# Interface review of a minibinder for an Asp23 family protein

## The target and its site

The target was an Asp23 family protein from Peptostreptococcaceae, and the sequence used may represent a single domain. Its site combined an exposed strand edge, a neighbouring helix and the adjoining loops.

Target sequence: MINTDLGEVKISREVINTIVRLAMSELDSVSNIPKDATKKIHTKLPKVEIENNEVKVNVYVSFYYGTEIKKEVEKLQENIKNSIETMVELKVSAVNVYVYDIMPKEEN

Starting binder, 92 residues: NEEEEFTEEDLITMGRVGLIIKQNIISLEEDDEEDEVIITLSEDAKDDDVDLVLSFIAERGWLKEGVIDFDMSARIRLKRRHFRRIMRQAAQ

Folding the sequences together gives this model.
Amino acid sequence: MINTDLGEVKISREVINTIVRLAMSELDSVSNIPKDATKKIHTKLPKVEIENNEVKVNVYVSFYYGTEIKKEVEKLQENIKNSIETMVELKVSAVNVYVYDIMPKEEN
Amino acid sequence: NEEEEFTEEDLITMGRVGLIIKQNIISLEEDDEEDEVIITLSEDAKDDDVDLVLSFIAERGWLKEGVIDFDMSARIRLKRRHFRRIMRQAAQ
């Protein structure tokens, strides 16, 4: 199936959003709580760019302090790339991980 | 933004962060509209060093944007004044 229709591109973005959410949920190091509810228009959904039949994905994540951030990012990038190429049948040229916060874990 | 005194421990860490940046920076871009800089650290920088730089900047609320690119280089956006303060500390 050729994904050249604008409608098919929108469906692919929805699948990519799901892939990203699932990949992030597999990591215990990801703090999934947006701290600023007043910025509801600032979404944490991935930004998907499709150009020349290649996909670039910007993923937004917050980690806990003490996380081996680069190793966890590498796991995330590999998971997302492989999942997109399998399910969406488009080549992934980049998965860039935006670390927008690093938070302390609560401890007793 | 308040100008608060840093603890001795904060100053030591800030100096170390500045040295890590000096040793690993491969690009500096300026955003004059926002008065910000974007530094890029080599993908060859030690993971612990990159983690320390990101954590220090984030802990102080100075991290405007941190990105680990697909090639594993790190791009860090912060106010120009904060970048200059870090690098000044490393020069001491």
């Amino acid at each position: 199936m050729i994904n050249t229709d604008l409608g098919e591109v929108k469906i692919s973005r929805e699948v990519i959003n799901t892939i990203v959410r699932l990949a992030m949920s597999e990591l215990d190091s990801v703090s999934n709580i947006p701290k600023d509810a007043t910025k509801k228009i600032h979404t944490k959904l991935p930004k998907v760019e499709i150009e020349n039949n290649e996909v670039k994905v910007n993923v937004y994540v917050s980690f806990y302090y003490g996380t081996e951030i680069k190793k966890e990012v590498e796991k995330l990038q590999e998971n997302i790339k492989n999942s997109i190429e399998t399910m969406v049948e488009l080549k992934v040229s980049a998965v860039n991980v935006y670390v927008y916060d690093i938070m302390p874990k609560e401890e007793n | 933004n308040e100008e608060e005194e840093f603890t001795e421990e904060d100053l030591i860490t800030m100096g170390r962060v500045g040295l890590i940046i000096k040793q690993n920076i491969i690009s500096l871009e300026e955003d004059d509209e926002e008065d910000e800089v974007i530094i890029t650290l080599s993908e060859d920088a030690k993971d612990d060093d990159v983690d320390l730089v990101l954590s220090f900047i984030a802990e102080r609320g100075w991290l405007k944007e941190g990105v680990i690119d697909f090639d594993m280089s790190a791009r860090i956006r912060l106010k120009r004044r904060h970048f200059r303060r870090i690098m000044r500390q490393a020069a001491q």

On the target, the strand portion ran from A94 through V99 and on to I102. The helix presented I69, K70, K71, V73, E74, Q77 and K81, while the loops supplied Y65, T67, E68, V92 and S93. The starting binder paired its third strand with target V97 and V99 through backbone hydrogen bonds, and laid its second helix across target Y65, I69, K70 and I102.

All structures and binding effects described here were computed rather than measured, with each outcome reflecting how a predicted interface was rated. Every mutant was made from and compared with the parent sequence, meaning the best design at that point.

## The paired strand and its surroundings

The first mutant carried G66A in the binder's third strand, and the modelled interaction got stronger. Both glycine and alanine made a backbone hydrogen bond with the backbone of target V99, and binder I68 now also rested against target K70. Alanine has less backbone freedom than glycine, so it may have steadied the paired strand while adding very little bulk. G66A became part of the parent sequence.

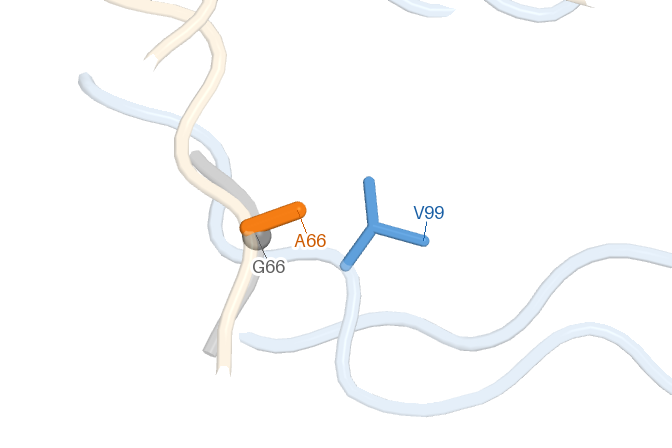
Binder G66A beside target V99, with the old side chain in gray, the new one in orange and the target in blue. The close-ups each come from a single predicted structure, whose polar contacts are dashed; the description keeps to bonds found in a majority of the models.

Combining A45G, in a binder loop, with V67A, in the third strand, made the modelled interaction much weaker. In the parent sequence, A45 had only grazed target K70, while V67 had lain against target Y98. The mutant could not be placed reliably on the target, leaving no new contacts to inspect. Alanine offers less hydrophobic surface and favors strands less than valine, and glycine can loosen a loop, so either substitution could have contributed. Neither was kept.

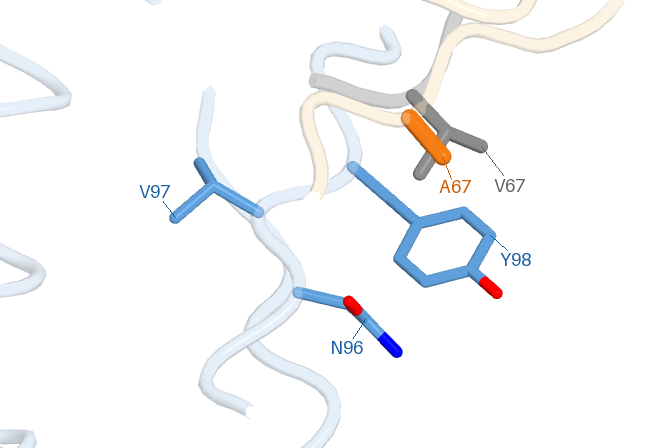
Binder V67A with target N96, V97 and Y98.

A45G was next paired with the third-strand substitution I68L, and the modelled interaction again weakened sharply. Binder I68 had packed against target K70 and V73, with its backbone hydrogen-bonded to target Q77 and V97. This mutant also lacked a trustworthy bound arrangement. Leucine branches farther from the backbone than isoleucine and may have fitted poorly, but A45G was common to both mutants and could have accounted for both losses. The parent sequence stayed as it was.

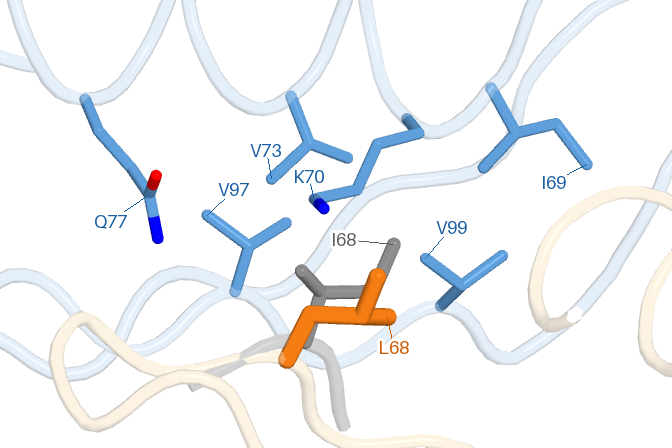
Binder I68L among target I69, K70, V73, Q77, V97 and V99.

With M72G, in the binder's fourth strand, the modelled interaction grew stronger. Methionine had leaned on target K70 and E74; glycine gave up that packing but retained the backbone hydrogen bond to K70. Binder D47 also ended up near the like-charged target E74. These contacts did not explain the gain, although shedding a long side chain may have let the neighbouring backbone settle more comfortably. M72G was carried forward.

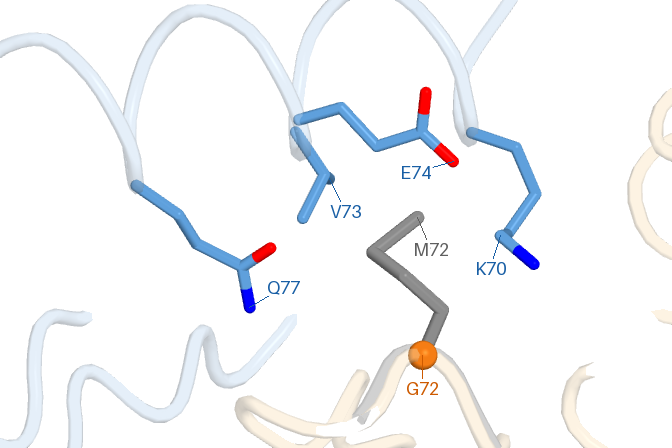
Binder M72G facing target K70, V73, E74 and Q77.

The next mutant joined E59Y in the second helix to D69F in the third strand, and together they strengthened the modelled interaction. Binder Y59 behaved much as the glutamate had, touching target Y65 and hydrogen-bonding to it through the backbone. Binder F69 preserved the backbone hydrogen bond to target Q77 and added packing against target N96. Phenylalanine generally suits a strand better than aspartate, but each substitution also removed a negative charge, and their effects were not separated. Both entered the parent sequence.

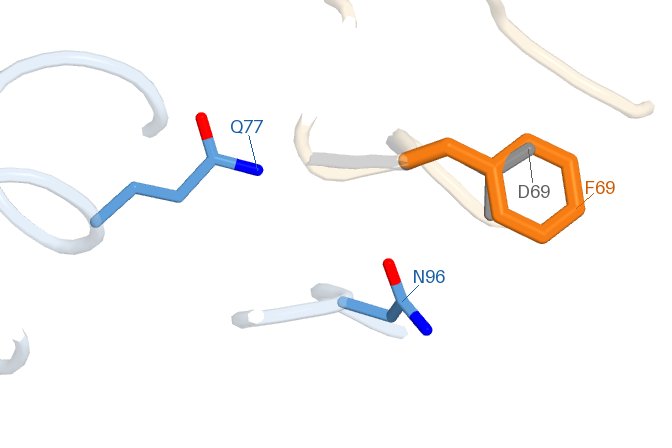
Binder D69F next to target Q77 and N96.

## The face of the second helix

D47N, in the binder's second helix, left the modelled interaction about as strong as before. Aspartate had formed a salt bridge with target K70 while sitting close to the negative charge of target E74. Asparagine still packed against K70 but had neither charge interaction, so the lost attraction and the relieved repulsion may have cancelled. The parent sequence retained D47.

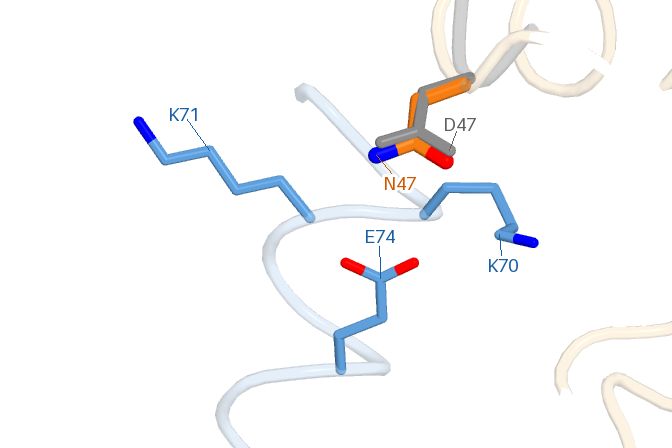
Binder D47N near target K70, K71 and E74.

Farther along that helix, Y59R produced no clear change in the modelled interaction. Arginine remained against target Y65 but lost the backbone hydrogen bond that tyrosine had made to it. Neither that bond nor an aromatic ring appeared essential here, and the substitution was not adopted.

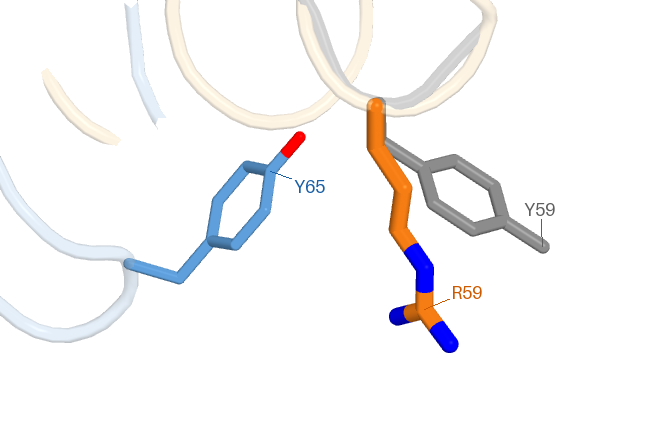
Binder Y59R alongside target Y65.

When the same side chain was shortened by Y59A, the modelled interaction held steady. Alanine had no persistent contact with the target, which suggested that the tyrosine's contact with target Y65 contributed little. By inference, D69F was the likelier source of the earlier joint gain, though removal of the binder's E59 charge remained a possible contributor. Y59 stayed in the parent sequence.

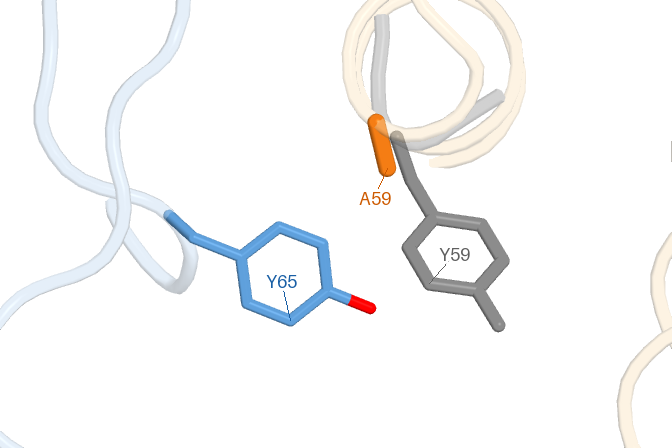
Binder Y59A with target Y65.

The neighbouring helix substitution A58S made little difference to the modelled interaction. Serine kept alanine's contact with target I102 and added a hydrogen bond to that residue's backbone. A hydroxyl must give up water to make such a bond, and serine favors helices less than alanine, so the costs may have offset the benefit. A58 was retained.

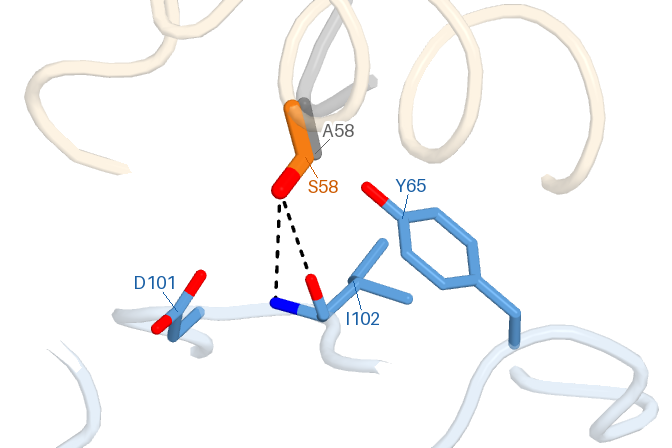
Binder A58S amid target Y65, D101 and I102.

For V50S, also in the second helix, the modelled interaction was essentially unchanged. Serine touched target K70 just as valine had. Lysine has both a hydrocarbon stem and a charged tip, which may explain why it accepted either a hydrophobic or a small polar neighbour. The parent sequence kept V50.

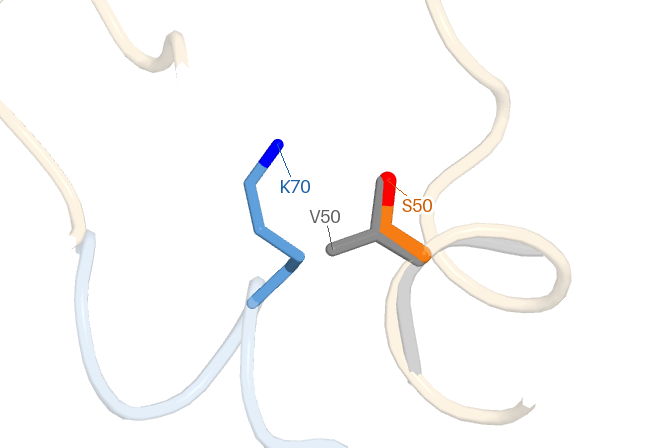
Binder V50S beside target K70.

## The loop near target K70 and the strand beside target Y98

E43D shortened an acidic side chain in a binder loop, with no appreciable effect on the modelled interaction. Glutamate had made only glancing contact with target K70, and aspartate made no consistent contact at all. The position seemed too peripheral for so conservative a substitution to matter, and E43 remained.

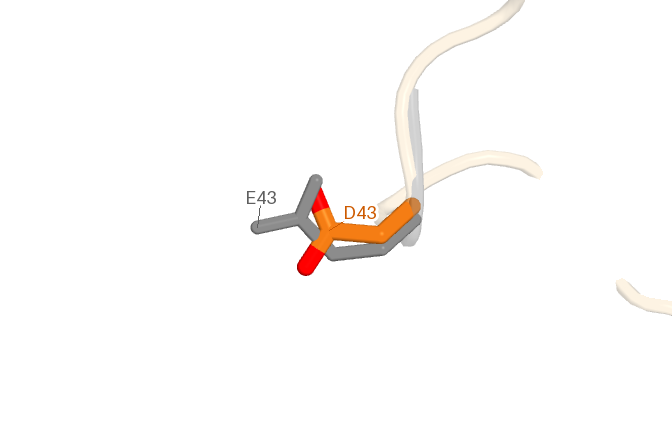
Binder E43D, with no target residue close enough to be drawn.

The same shortening in the third strand, E65D, left the modelled interaction at a similar strength. Glutamate had rested on target Y98, whereas aspartate merely brushed target V99. Binder V67 meanwhile picked up contact with target N96. Either that compensated, or the glutamate's packing had been worth little. E65D was not carried forward.

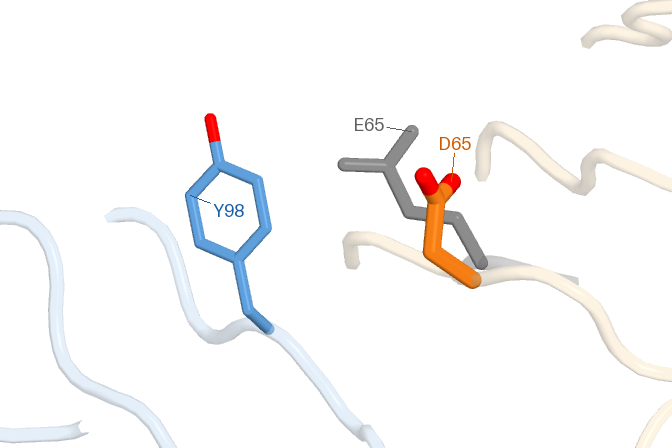
Binder E65D next to target Y98.

## The start of the target helix and the adjacent strand

A mutant with D51V in the second helix and V67I in the third strand had a far weaker modelled interaction. Binder D51 had packed against target E68 and I69 and hydrogen-bonded to the backbone of target I69 and K70. Valine kept only the packing against I69, while binder I67 still met target Y98.

Other contacts shifted as well. The backbones of binder E43 and A45 formed hydrogen bonds to target K70, and binder I68 lost its packing there. Binder S55 replaced Y59 against target Y65, and binder D47 no longer sat near target E74. Aspartate is well suited to accepting hydrogen bonds from the exposed backbone NH groups at the start of a helix, so losing such a cap was a plausible cause, although this mutant could not exclude a role for V67I. Both substitutions were dropped.

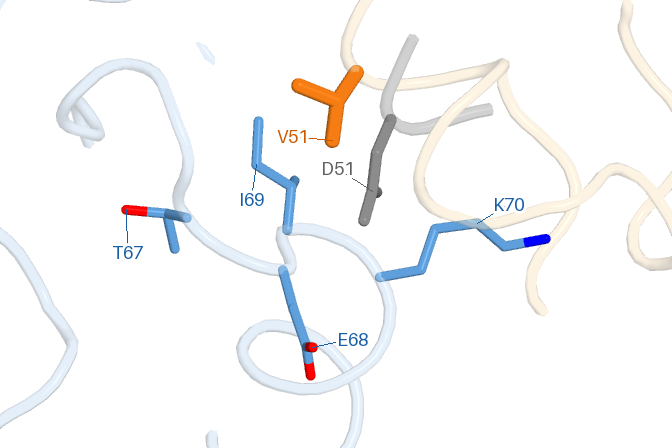
Binder D51V facing target T67, E68, I69 and K70.

Pairing L54M in the second helix with V67L in the third strand brought no real shift in the modelled interaction. Binder L54 had contacted target I69, whereas methionine reached target V99 instead. Leucine at binder position 67 extended the contact with target Y98 to N96 and V97, but binder F69 lost its packing against N96. The hydrophobic contacts seemed to have been redistributed without net benefit, and the parent sequence was left alone.

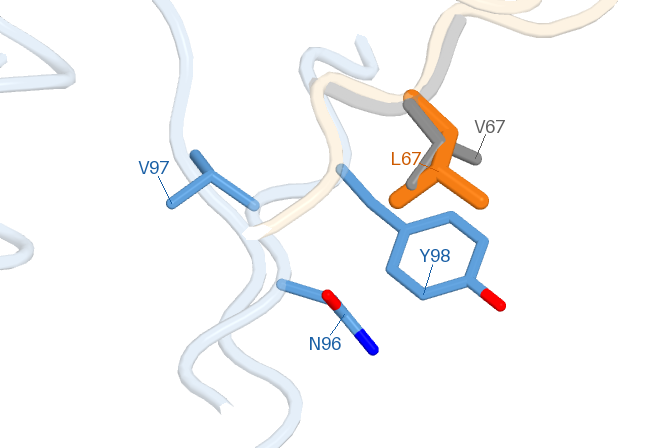
Binder V67L along target N96, V97 and Y98.

D51H was tested alone, and the modelled interaction became much weaker. Histidine lay against target G66 and T67 and hydrogen-bonded to the T67 backbone, abandoning the aspartate's bonds to target I69 and K70. As in the D51V mutant, binder E43 and A45 gained backbone hydrogen bonds to target K70 while binder I68 lost its packing on it. This result isolated position 51 and supported the inference that a compact carboxylate capped the target helix in a way that neither valine nor histidine reproduced. D51 was retained.

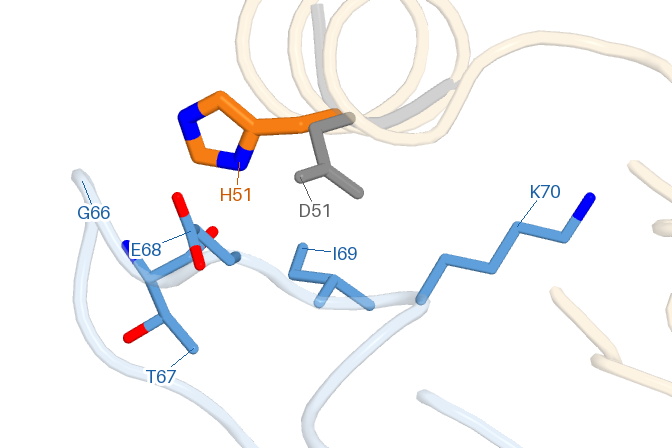
Binder D51H with target G66, T67, E68, I69 and K70.

In the third strand, A66Q weakened the modelled interaction. Glutamine maintained the backbone pairing with target V99, packed against it and added a hydrogen bond to its backbone, while binder S55 gained contact with target Y65. The added contacts did not account for the loss. Confining a long polar side chain beside the paired strands may have cost more than it returned, which would fit alanine faring better than both glycine and glutamine. A66 was kept.

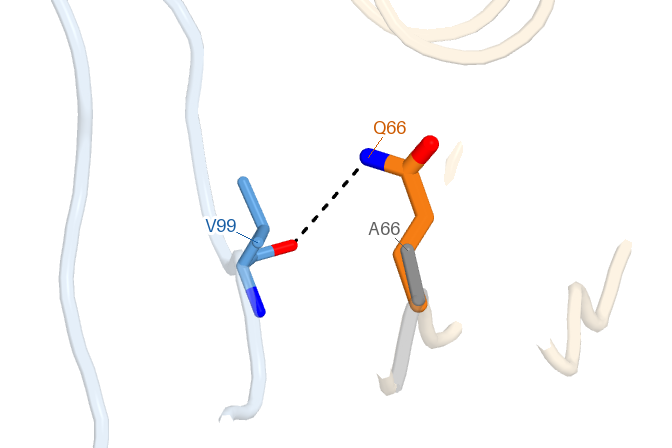
Binder A66Q beside target V99.

## The whole interface

The best design overall carried E59Y, G66A, D69F and M72G. Its modelled interaction was far stronger than that of the starting binder, and its interface was predicted with confidence.

Final binder sequence: NEEEEFTEEDLITMGRVGLIIKQNIISLEEDDEEDEVIITLSEDAKDDDVDLVLSFIAYRGWLKEAVIFFDGSARIRLKRRHFRRIMRQAAQ

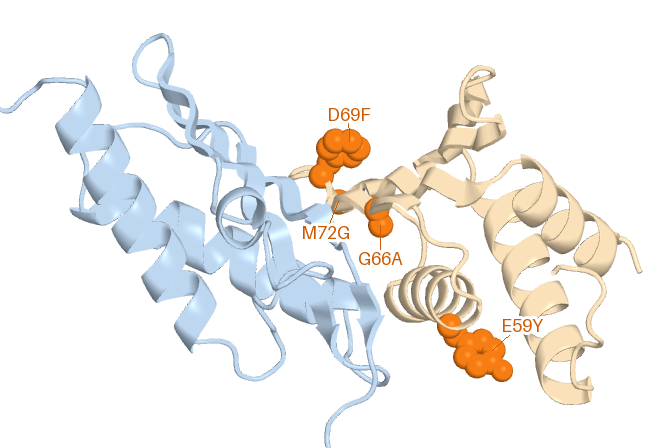
The whole final complex, with the target in pale blue, the binder in pale orange and the side chains that differ from the start as orange spheres.

The predictions favored a binder that paired a strand with target V97 and V99 and placed an aspartate, at position 51, against the backbone of target I69 and K70. They preferred alanine at binder position 66 and glycine over methionine at 72. Between these ran a hydrophobic stretch, with binder V67 on target Y98, I68 on target K70 and V73, and F69 on target N96. Binder F70, which was never varied, lay against target Q77, K81, S93, A94 and V95. Binder positions 43, 47, 50, 58, 59 and 65 tolerated the alternatives tried, as did 54 and 67 when changed together to methionine and leucine.

For predicted binding, the clearest things to avoid were replacing binder D51 and putting glutamine at position 66. A45G, V67A, V67I and I68L also warranted caution, although each appeared only in a double mutant. Extra contacts alone did not reliably help, and the predictions favored preserving the helix cap and a closely fitted, largely hydrophobic paired strand.